Q: The target is an oxidoreductase molybdopterin-binding domain-containing protein from Luteimonas.

Target sequence: MPLPRSLLPALLLTLPLWVGAQDARPDTAPGRASPPAAIASPQVVPLDEAARATLERHDVVFDDHGTTRRCEGVSLAALLQASGAMPVAPLRGGDLTRYVLVSARDGYRALFSLAELDPTLGGRTVLLADRCDDRPLEATRGPLRLVIAGDTRAARSVRQVERIVVVAAP

Starting minibinder sequence: GLTYEDLDNMSEEQFAEYAKEFLKEVRKSKESDPDLEKIEDVGGAYLDAIDNGMPKGHIKKLRKALIEALANWYAQ

Predicted starting complex, target first:
């Protein structure tokens, strides 16, 4: 059954979609924006010693169940930027809908939006820490743990970090 | 010191508070002691599990391990 000429003469295969007109638009509009070929999703971010060794180290004060600890490590944002997973320039456009998923060895996970980490937007300081109070982390928390400045509760302080990926929202 | 039974008889709320205070003292001492390092390791995991709302079975397993480590330390 042929489609009306006014609707899809040249894009026949392409769309009842409408497109256009009035109302028929699903959220998953077909083919409009080809995904940029430039960036994979999820994009795995290296976190080994080689990846961290070139980055500047910082300190953060962290409340660990009623004990104040001073923890040291590298910035999560810097790690993402060094790998190319996060731009150095202020986030714009589609980068505002990208996020970091951080996973522990035990399967615990938390996420951070890139916007939350961007110093021109959320500016949240998140460290990938390997020492607190001048000592290596405890075995069930280390060797790497997230430490977040400014979270009211430490629920996103992922311990025994095993995997970091950057994901584009659908 | 406290026995295994003394520790096991605490409510979850009492035991979590006890663990916080014990770890506070361990961290202040900076002493290198394998038994205290074990207590800090398991105690941190236990307190994290409480705060993160992990399943009761997971918390119970960690609590048991922490009680065993504490009882061992007190028995010395």
């Amino acid at each position: 059954m042929p489609l009306p000429r006014s609707l899809l003469p040249a894009l026949l295969l392409t769309l009842p979609l409408w497109v256009g007109a009035q109302d028929a638009r699903p959220d998953t509009a077909p083919g409009r924006a080809s995904p940029p070929a430039a960036i994979a999703s999820p994009q795995v971010v290296p976190l080994d010693e080689a990846a961290r060794a070139t980055l500047e180290r910082h300190d953060v004060v962290f409340d660990d169940h009623g004990t104040t600890r001073r923890c040291e490590g590298v910035s999560l944002a810097a790690l993402l930027q060094a790998s190319g997973a996060m731009p150095v320039a202020p986030l714009r456009g589609g980068d505002l809908t990208r996020y970091v998923l951080v996973s522990a060895r035990d399967g615990y996970r938390a996420l951070f939006s890139l916007a939350e980490l961007d110093p021109t937007l959320g500016g949240r300081t998140v460290l990938l820490a390997d020492r607190c109070d001048d000592r290596p982390l405890e075995a069930t928390r280390g060797p790497l743990r997230l430490v977040i400045a400014g979270d009211t509760r430490a629920a996103r302080s992922v311990r025994q970090v095993e995997r970091i990926v950057v994901v584009a929202a659908p | 010191g406290l026995t295994y039974e003394d520790l096991d008889n605490m409510s979850e709320e009492q035991f979590a508070e006890y663990a916080k205070e014990f770890l506070k003292e361990v961290r202040k001492s900076k002493e290198s002691d394998p038994d205290l390092e074990k207590i800090e390791d398991v105690g941190g995991a236990y307190l994290d599990a409480i705060d993160n709302g992990m399943p009761k079975g997971h918390i119970k397993k960690l609590r048991k391990a922490l009680i065993e480590a504490l009882a061992n330390w007190y028995a010395q």

All structures and binding effects here are inferred by computation, not observed in experiments.

The first mutant carries E40K in binder helix 3. The starting design has no reliable placement on the target, so E40 has no known partner. What does reversing its charge do?

A: The mutant is predicted to bind worse. It also lacks a reliable placement, so no contact explains the difference. The starting design remains the parent, the best so far, on which each mutant is built.

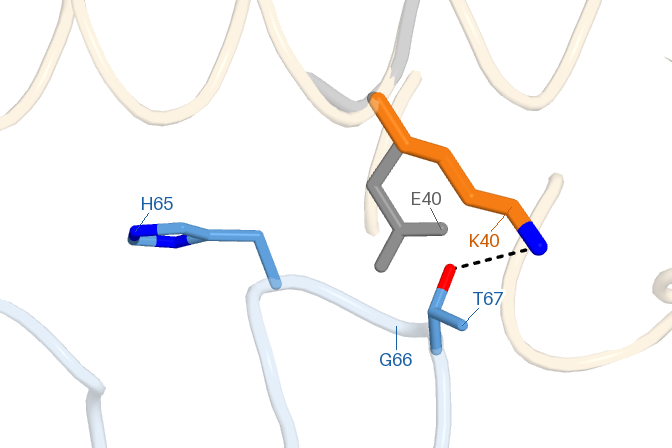
E40K near target H65, G66 and T67, with the old binder laid onto the new pose; close-ups show old side chains in gray, new ones in orange and target residues in blue. Throughout, dashed lines are the polar contacts of just the one model drawn; some don't hold up in repeat predictions, and the text doesn't count them.

Q: What about R27Y in helix 2, where the arginine likewise has no defined contacts?

A: Predicted binding improves, and this becomes the parent. Y27 rests against target T67 and R69. An aromatic ring can lie along an arginine side chain, whereas the old positive charge may have been repelled.

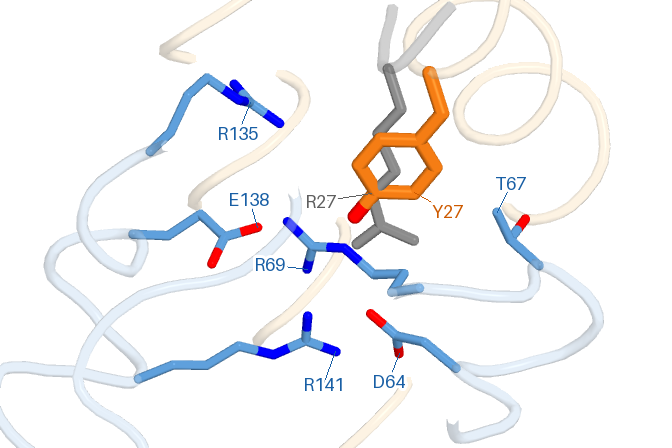
R27Y with target D64, T67, R69, R135, E138 and R141.

Q: Next come F15L, N52D and A75K. N52, in helix 3, leans on target Y108, while F15 in helix 2 and A75 in helix 4 make no lasting contact.

A: Predicted binding is about the same, so the parent stays. D52 keeps the Y108 contact and adds a salt bridge to target R159. The binder shifts, with Y27 gaining a hydrogen bond to target D64 and D41 leaving target E138. Gains and losses may cancel.

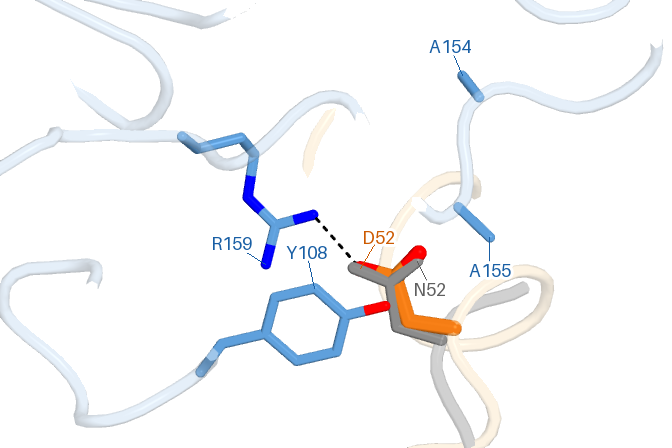
N52D with target Y108, A154, A155 and R159.

Q: Suppose N52D, again at target Y108, comes with K30P and S32K, two loop positions with no persistent partner.

A: That combination is predicted to bind better, and all three carry forward. In a shifted pose, D52 packs against and hydrogen-bonds to Y108 and pairs with target R159. The P30 backbone hydrogen-bonds to target R135, although K32 brings a like charge near it. Acid plausibly suits this arginine-rich surface, and proline may steady the loop, but neither effect is isolated.

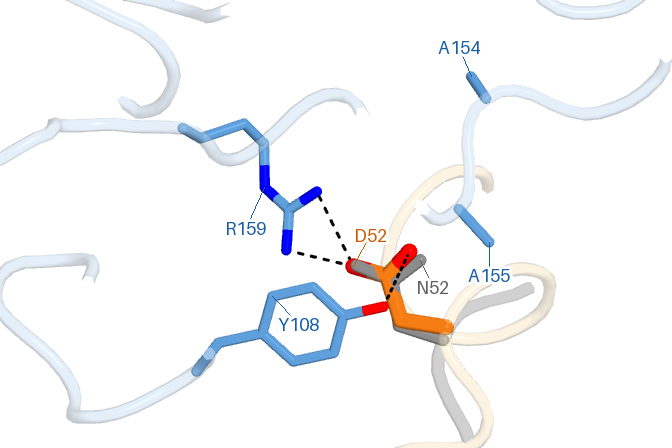
N52D beside target Y108, A154, A155 and R159.

Q: How about E37L, D48E and D52E, all in helix 3? E37 has no regular partner, and D52 holds target Y108 and R159. D48 sits near target D64, hydrogen-bonds to H65 and forms salt bridges with R141, R145 and R159.

A: The mutant is predicted to bind far worse, with no dependable pose, and is dropped. Glutamate keeps the charge but reaches one carbon farther, which could disrupt the closely fitted network around D48. The blame cannot be pinned on one substitution.

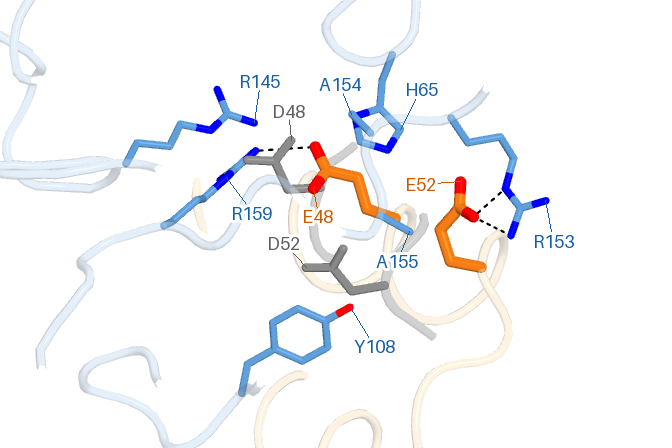
D48E and D52E with target H65, Y108, R145, R153 and R159.

Q: And M54Q alone? This methionine, in the loop after helix 3, only grazes target D106 and Y108.

A: Predicted binding is much worse, and the binder no longer has a clear placement. Such light contacts do not explain so large an effect. The parent keeps M54.

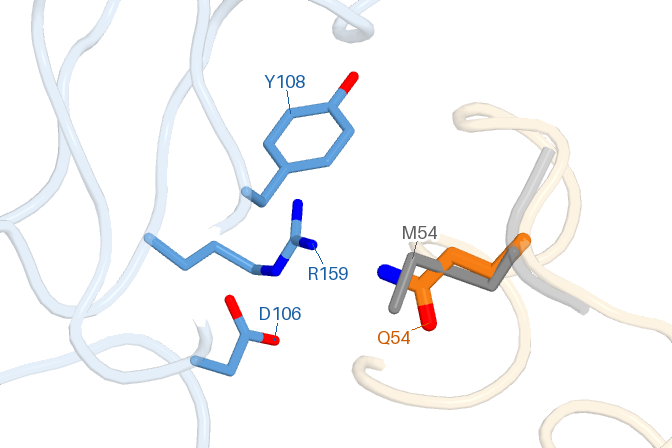
M54Q laid onto the earlier pose, with target D106, Y108 and R159.

Q: Take K24M in helix 2 with G44E, A45L and L47F in helix 3. K24 brushes target G66 and T67, and G44 brushes H65 and R141. A45 sits against target T140, and L47 against H65.

A: This mutant is expected to bind far worse and is set aside. No reliable pose remains. Three side chains grow along the target-facing part of helix 3, so crowding is a likely cause.

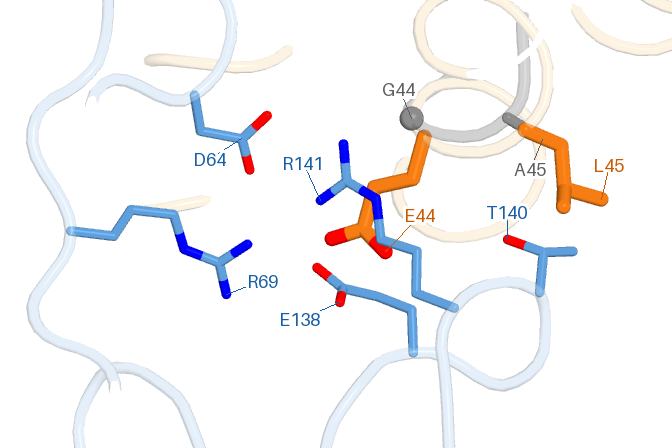
A45L and G44E laid onto the earlier pose, with target D64, R69, E138, T140 and R141.

Q: What of K20Q, E40Y and D41V? K20, in helix 2, touches target H65, and E40 lies against the like-charged target E138. D41, in helix 3, hydrogen-bonds to the backbone of target A139 and T140 and to the T140 side chain.

A: The prediction is for far worse binding, without a settled pose, so none is kept. Valine's side chain cannot hydrogen-bond and is a poor helix former, though the other substitutions may contribute.

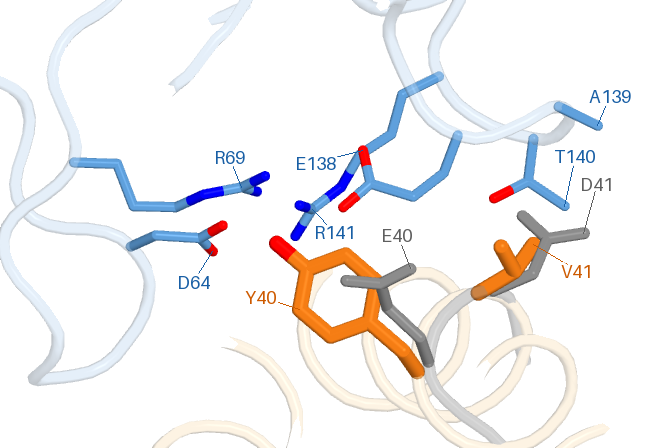
D41V and E40Y laid onto the earlier pose, with target R69, E138, A139 and T140.

Q: What if D41, with those bonds to target A139 and T140, is the only residue changed, as D41A?

A: It is predicted to bind worse, leaving the parent in place. A41 retains only a backbone hydrogen bond to T140. E40 gains a salt bridge to target R69, but D51 and D52 lose hydrogen bonds to target R153 and Y108. In this parent, the aspartate may help seat the whole helix.

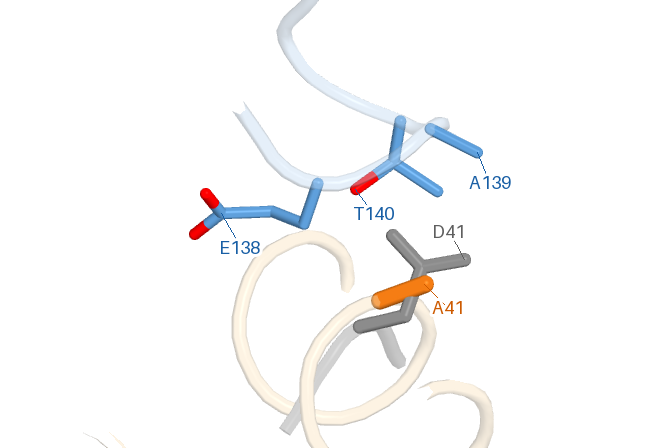
D41A with target E138, A139 and T140.

Q: A49, in helix 3, has no sustained contact with the target. How does A49Y fare?

A: It is predicted to bind better and becomes the parent. Y49 makes no sustained contact either, so the effect seems indirect, perhaps a small repositioning of the helix. E40 pairs with target R69. D52 trades target Y108 for A155 and a salt bridge to R153, which D51 gives up.

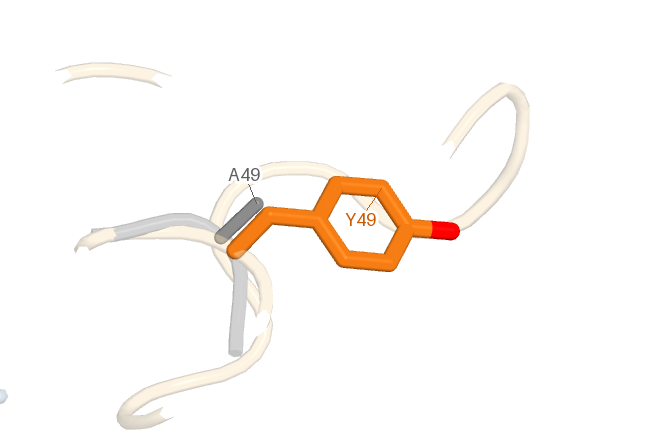
A49Y, with no target residue close enough to be drawn.

Q: And D41T? The aspartate now touches target E138 and A139 and still hydrogen-bonds to A139 and T140.

A: Worse binding is predicted, so D41 stays. T41 rests on T140 and keeps the backbone bond, but loses the side-chain bonds. Y49, D51 and D52 gain contacts, while E40 loses its salt bridge to target R69 and D48 its bridge to R159. Threonine apparently cannot reproduce the carboxylate's geometry.

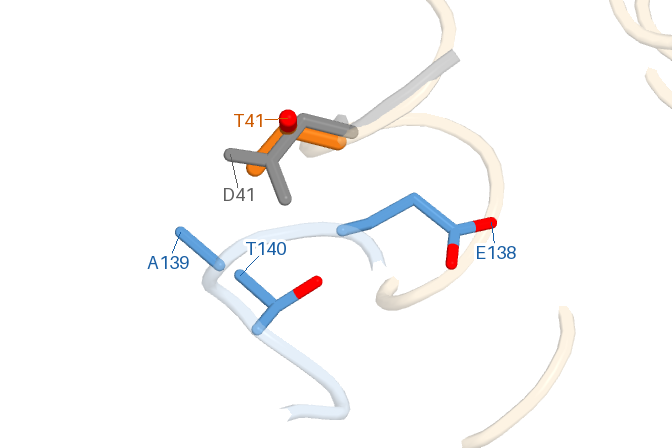
D41T with target E138, A139 and T140.

Q: Consider S29K, M54Y and I59P. Loop residue S29 skims target R135, M54 lies against target Y108 and A155, and I59 in helix 4 has no stable partner there.

A: The mutant is predicted to bind worse and is not kept. K29 still skims R135, and Y54 contacts Y108 and R159. G44 gains a backbone hydrogen bond to target R141, while E40 loses R69. Lysine near arginine or proline in a helix could each be costly.

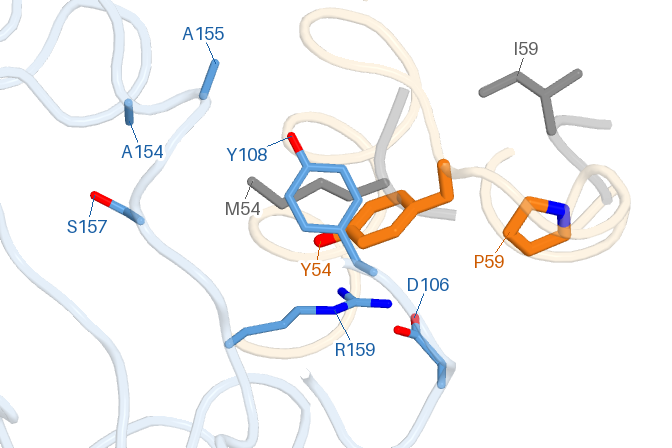
M54Y and I59P with target D106, Y108, A155 and R159.

Q: What does E40Y do by itself? E40 forms salt bridges with target R69 and R135, while lying against E138.

A: Predicted binding gets worse, and the parent is unchanged. Y40 hydrogen-bonds to R69 and touches E138, but cannot form salt bridges. Y27 also exchanges its hydrogen bond to target R141 for contacts with D133 and R135. The acid's attraction to the arginines probably outweighs its repulsion from E138.

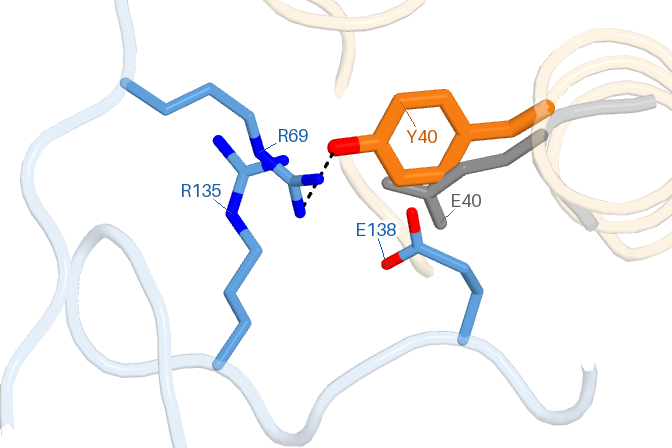
E40Y with target R69, R135 and E138.

Q: Now S29E, D41A, I50V and M54Q together. S29 skims target R135, D41 bonds to A139 and T140, and M54 touches Y108 and A155. I50, in helix 3, has no regular target contact.

A: This mutant is predicted to bind better, and it becomes the parent. E29 meets target L3, Q54 lies against Y108 and R159, and A41 keeps the backbone bond to T140. V50 stays out of contact, and E40 loses its bridge to R69. D41A and M54Q each worsened predicted binding in an earlier parent, so their effects appear to depend on context. The L3 contact may help, but no substitution can be credited alone.

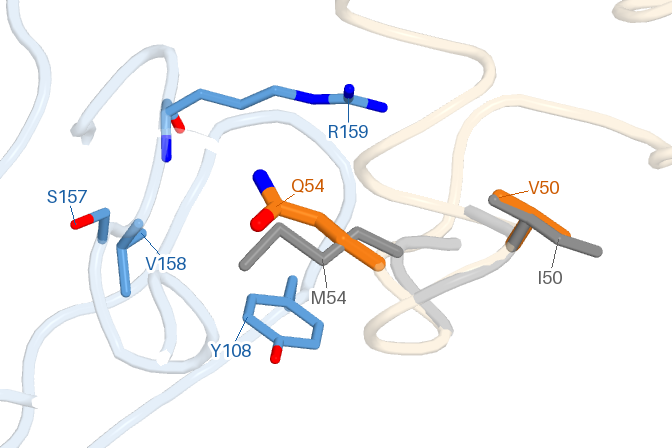
M54Q and I50V with target Y108, S157, V158 and R159, the old binder laid onto the new pose.

Q: What follows from Y18F, E29S, K32T and Q54M? Y18, in helix 2, has no lasting target contact. E29 touches target L3, K32 sits near R135, and Q54 touches Y108 and R159.

A: Predicted binding is far worse, the pose moves, and the mutant is discarded. M54 keeps the same partners, while F18, S29 and T32 have no steady ones. Losing the L3 contact may matter, as might a change in the binder's own fold.

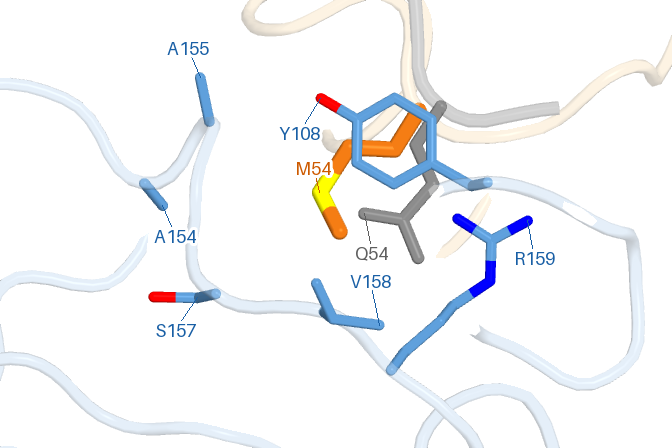
Q54M with target Y108, A155, S157 and R159.

Q: How about Y27K, A41R and G44D? Y27 rests on target T67 and R69 and hydrogen-bonds to R141. The backbones of A41 and G44 bond to target T140 and R141, respectively.

A: The mutant is predicted to bind much worse, with no trustworthy placement, and the parent stands. It removes the aromatic ring, adds positive charge near target arginines and enlarges two close-fitting residues. Any of these could be responsible.

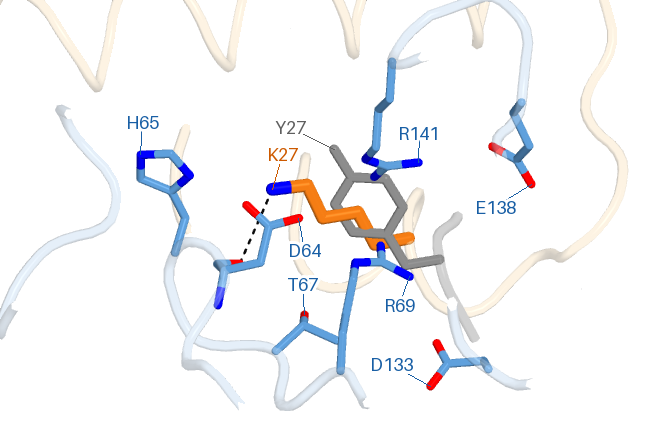
Y27K with target D64, T67, R69 and R141.

Q: And G44D alone, at the glycine whose backbone bonds to target R141?

A: Again the predicted binding is far worse and no clear pose survives, so G44 stays. An acid might seem suited to R141, but the helix probably approaches too closely to leave room, and target D64 is nearby. The earlier mutant containing G44E fits that reading.

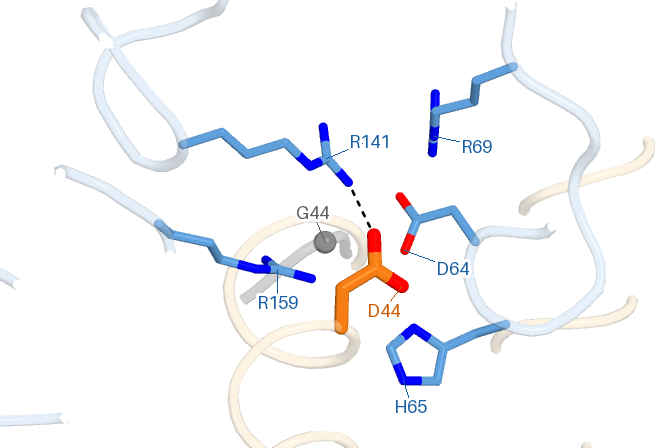
G44D with target D64, H65, R69, R141 and R159.

Q: L47, in helix 3, nestles against target H65. What does L47M do?

A: It is predicted to bind far worse and is not adopted. M47 still touches H65, but binder K20 no longer does. Branched leucine may organize this patch better than flexible methionine, though the contacts only partly explain so large a drop.

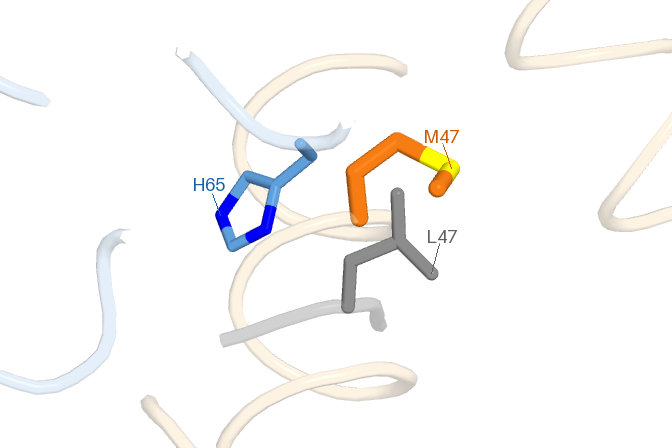
L47M with target H65.

Q: Which design is best overall?

A: The mutant that added S29E, D41A, I50V and M54Q, which also inherits R27Y, K30P, S32K, N52D and A49Y. It is predicted to bind far better than the starting design, with a confidently modelled interface.

Final sequence: GLTYEDLDNMSEEQFAEYAKEFLKEVYKEPEKDPDLEKIEAVGGAYLDYVDDGQPKGHIKKLRKALIEALANWYAQ

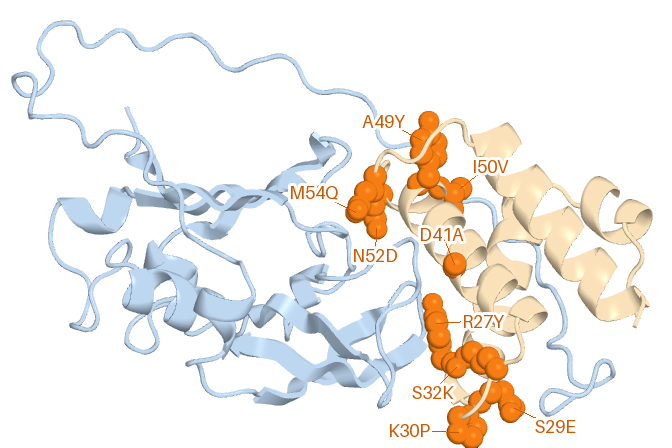
The final complex, with the target in pale blue, the binder in pale orange and side chains that differ from the start as orange spheres.

Q: What does this target want from a binder?

A: The predictions favor a helix that fits closely and offers acids to the target's arginines. Binder D48 is central, reaching target R141, R145, R159 and H65, while D52 pairs with R153. Binder L47, K20 and D51 surround target H65, with leucine preferred over methionine at 47. Glycine at 44 and a small residue at 45 appear to let the helix approach target R141 and T140. Tyrosine is favored at 27, against target T67 and R69, as are glutamate at 40 and, indirectly, tyrosine at 49.

At the edges, binder Q54 meets target Y108 and R159, and E21, E25, E29, L36, W73 and Y74 contact the target's N-terminal stretch, though none of those six is tested alone. Preferences at binder positions 41 and 54 depend on the rest of the design.

The predictions argue against a side chain at 44 and against replacing L47 or E40. Less certainly, since these changes come in groups, they disfavor added bulk at 45, longer acids at 48 and 52, and positive charge at 27.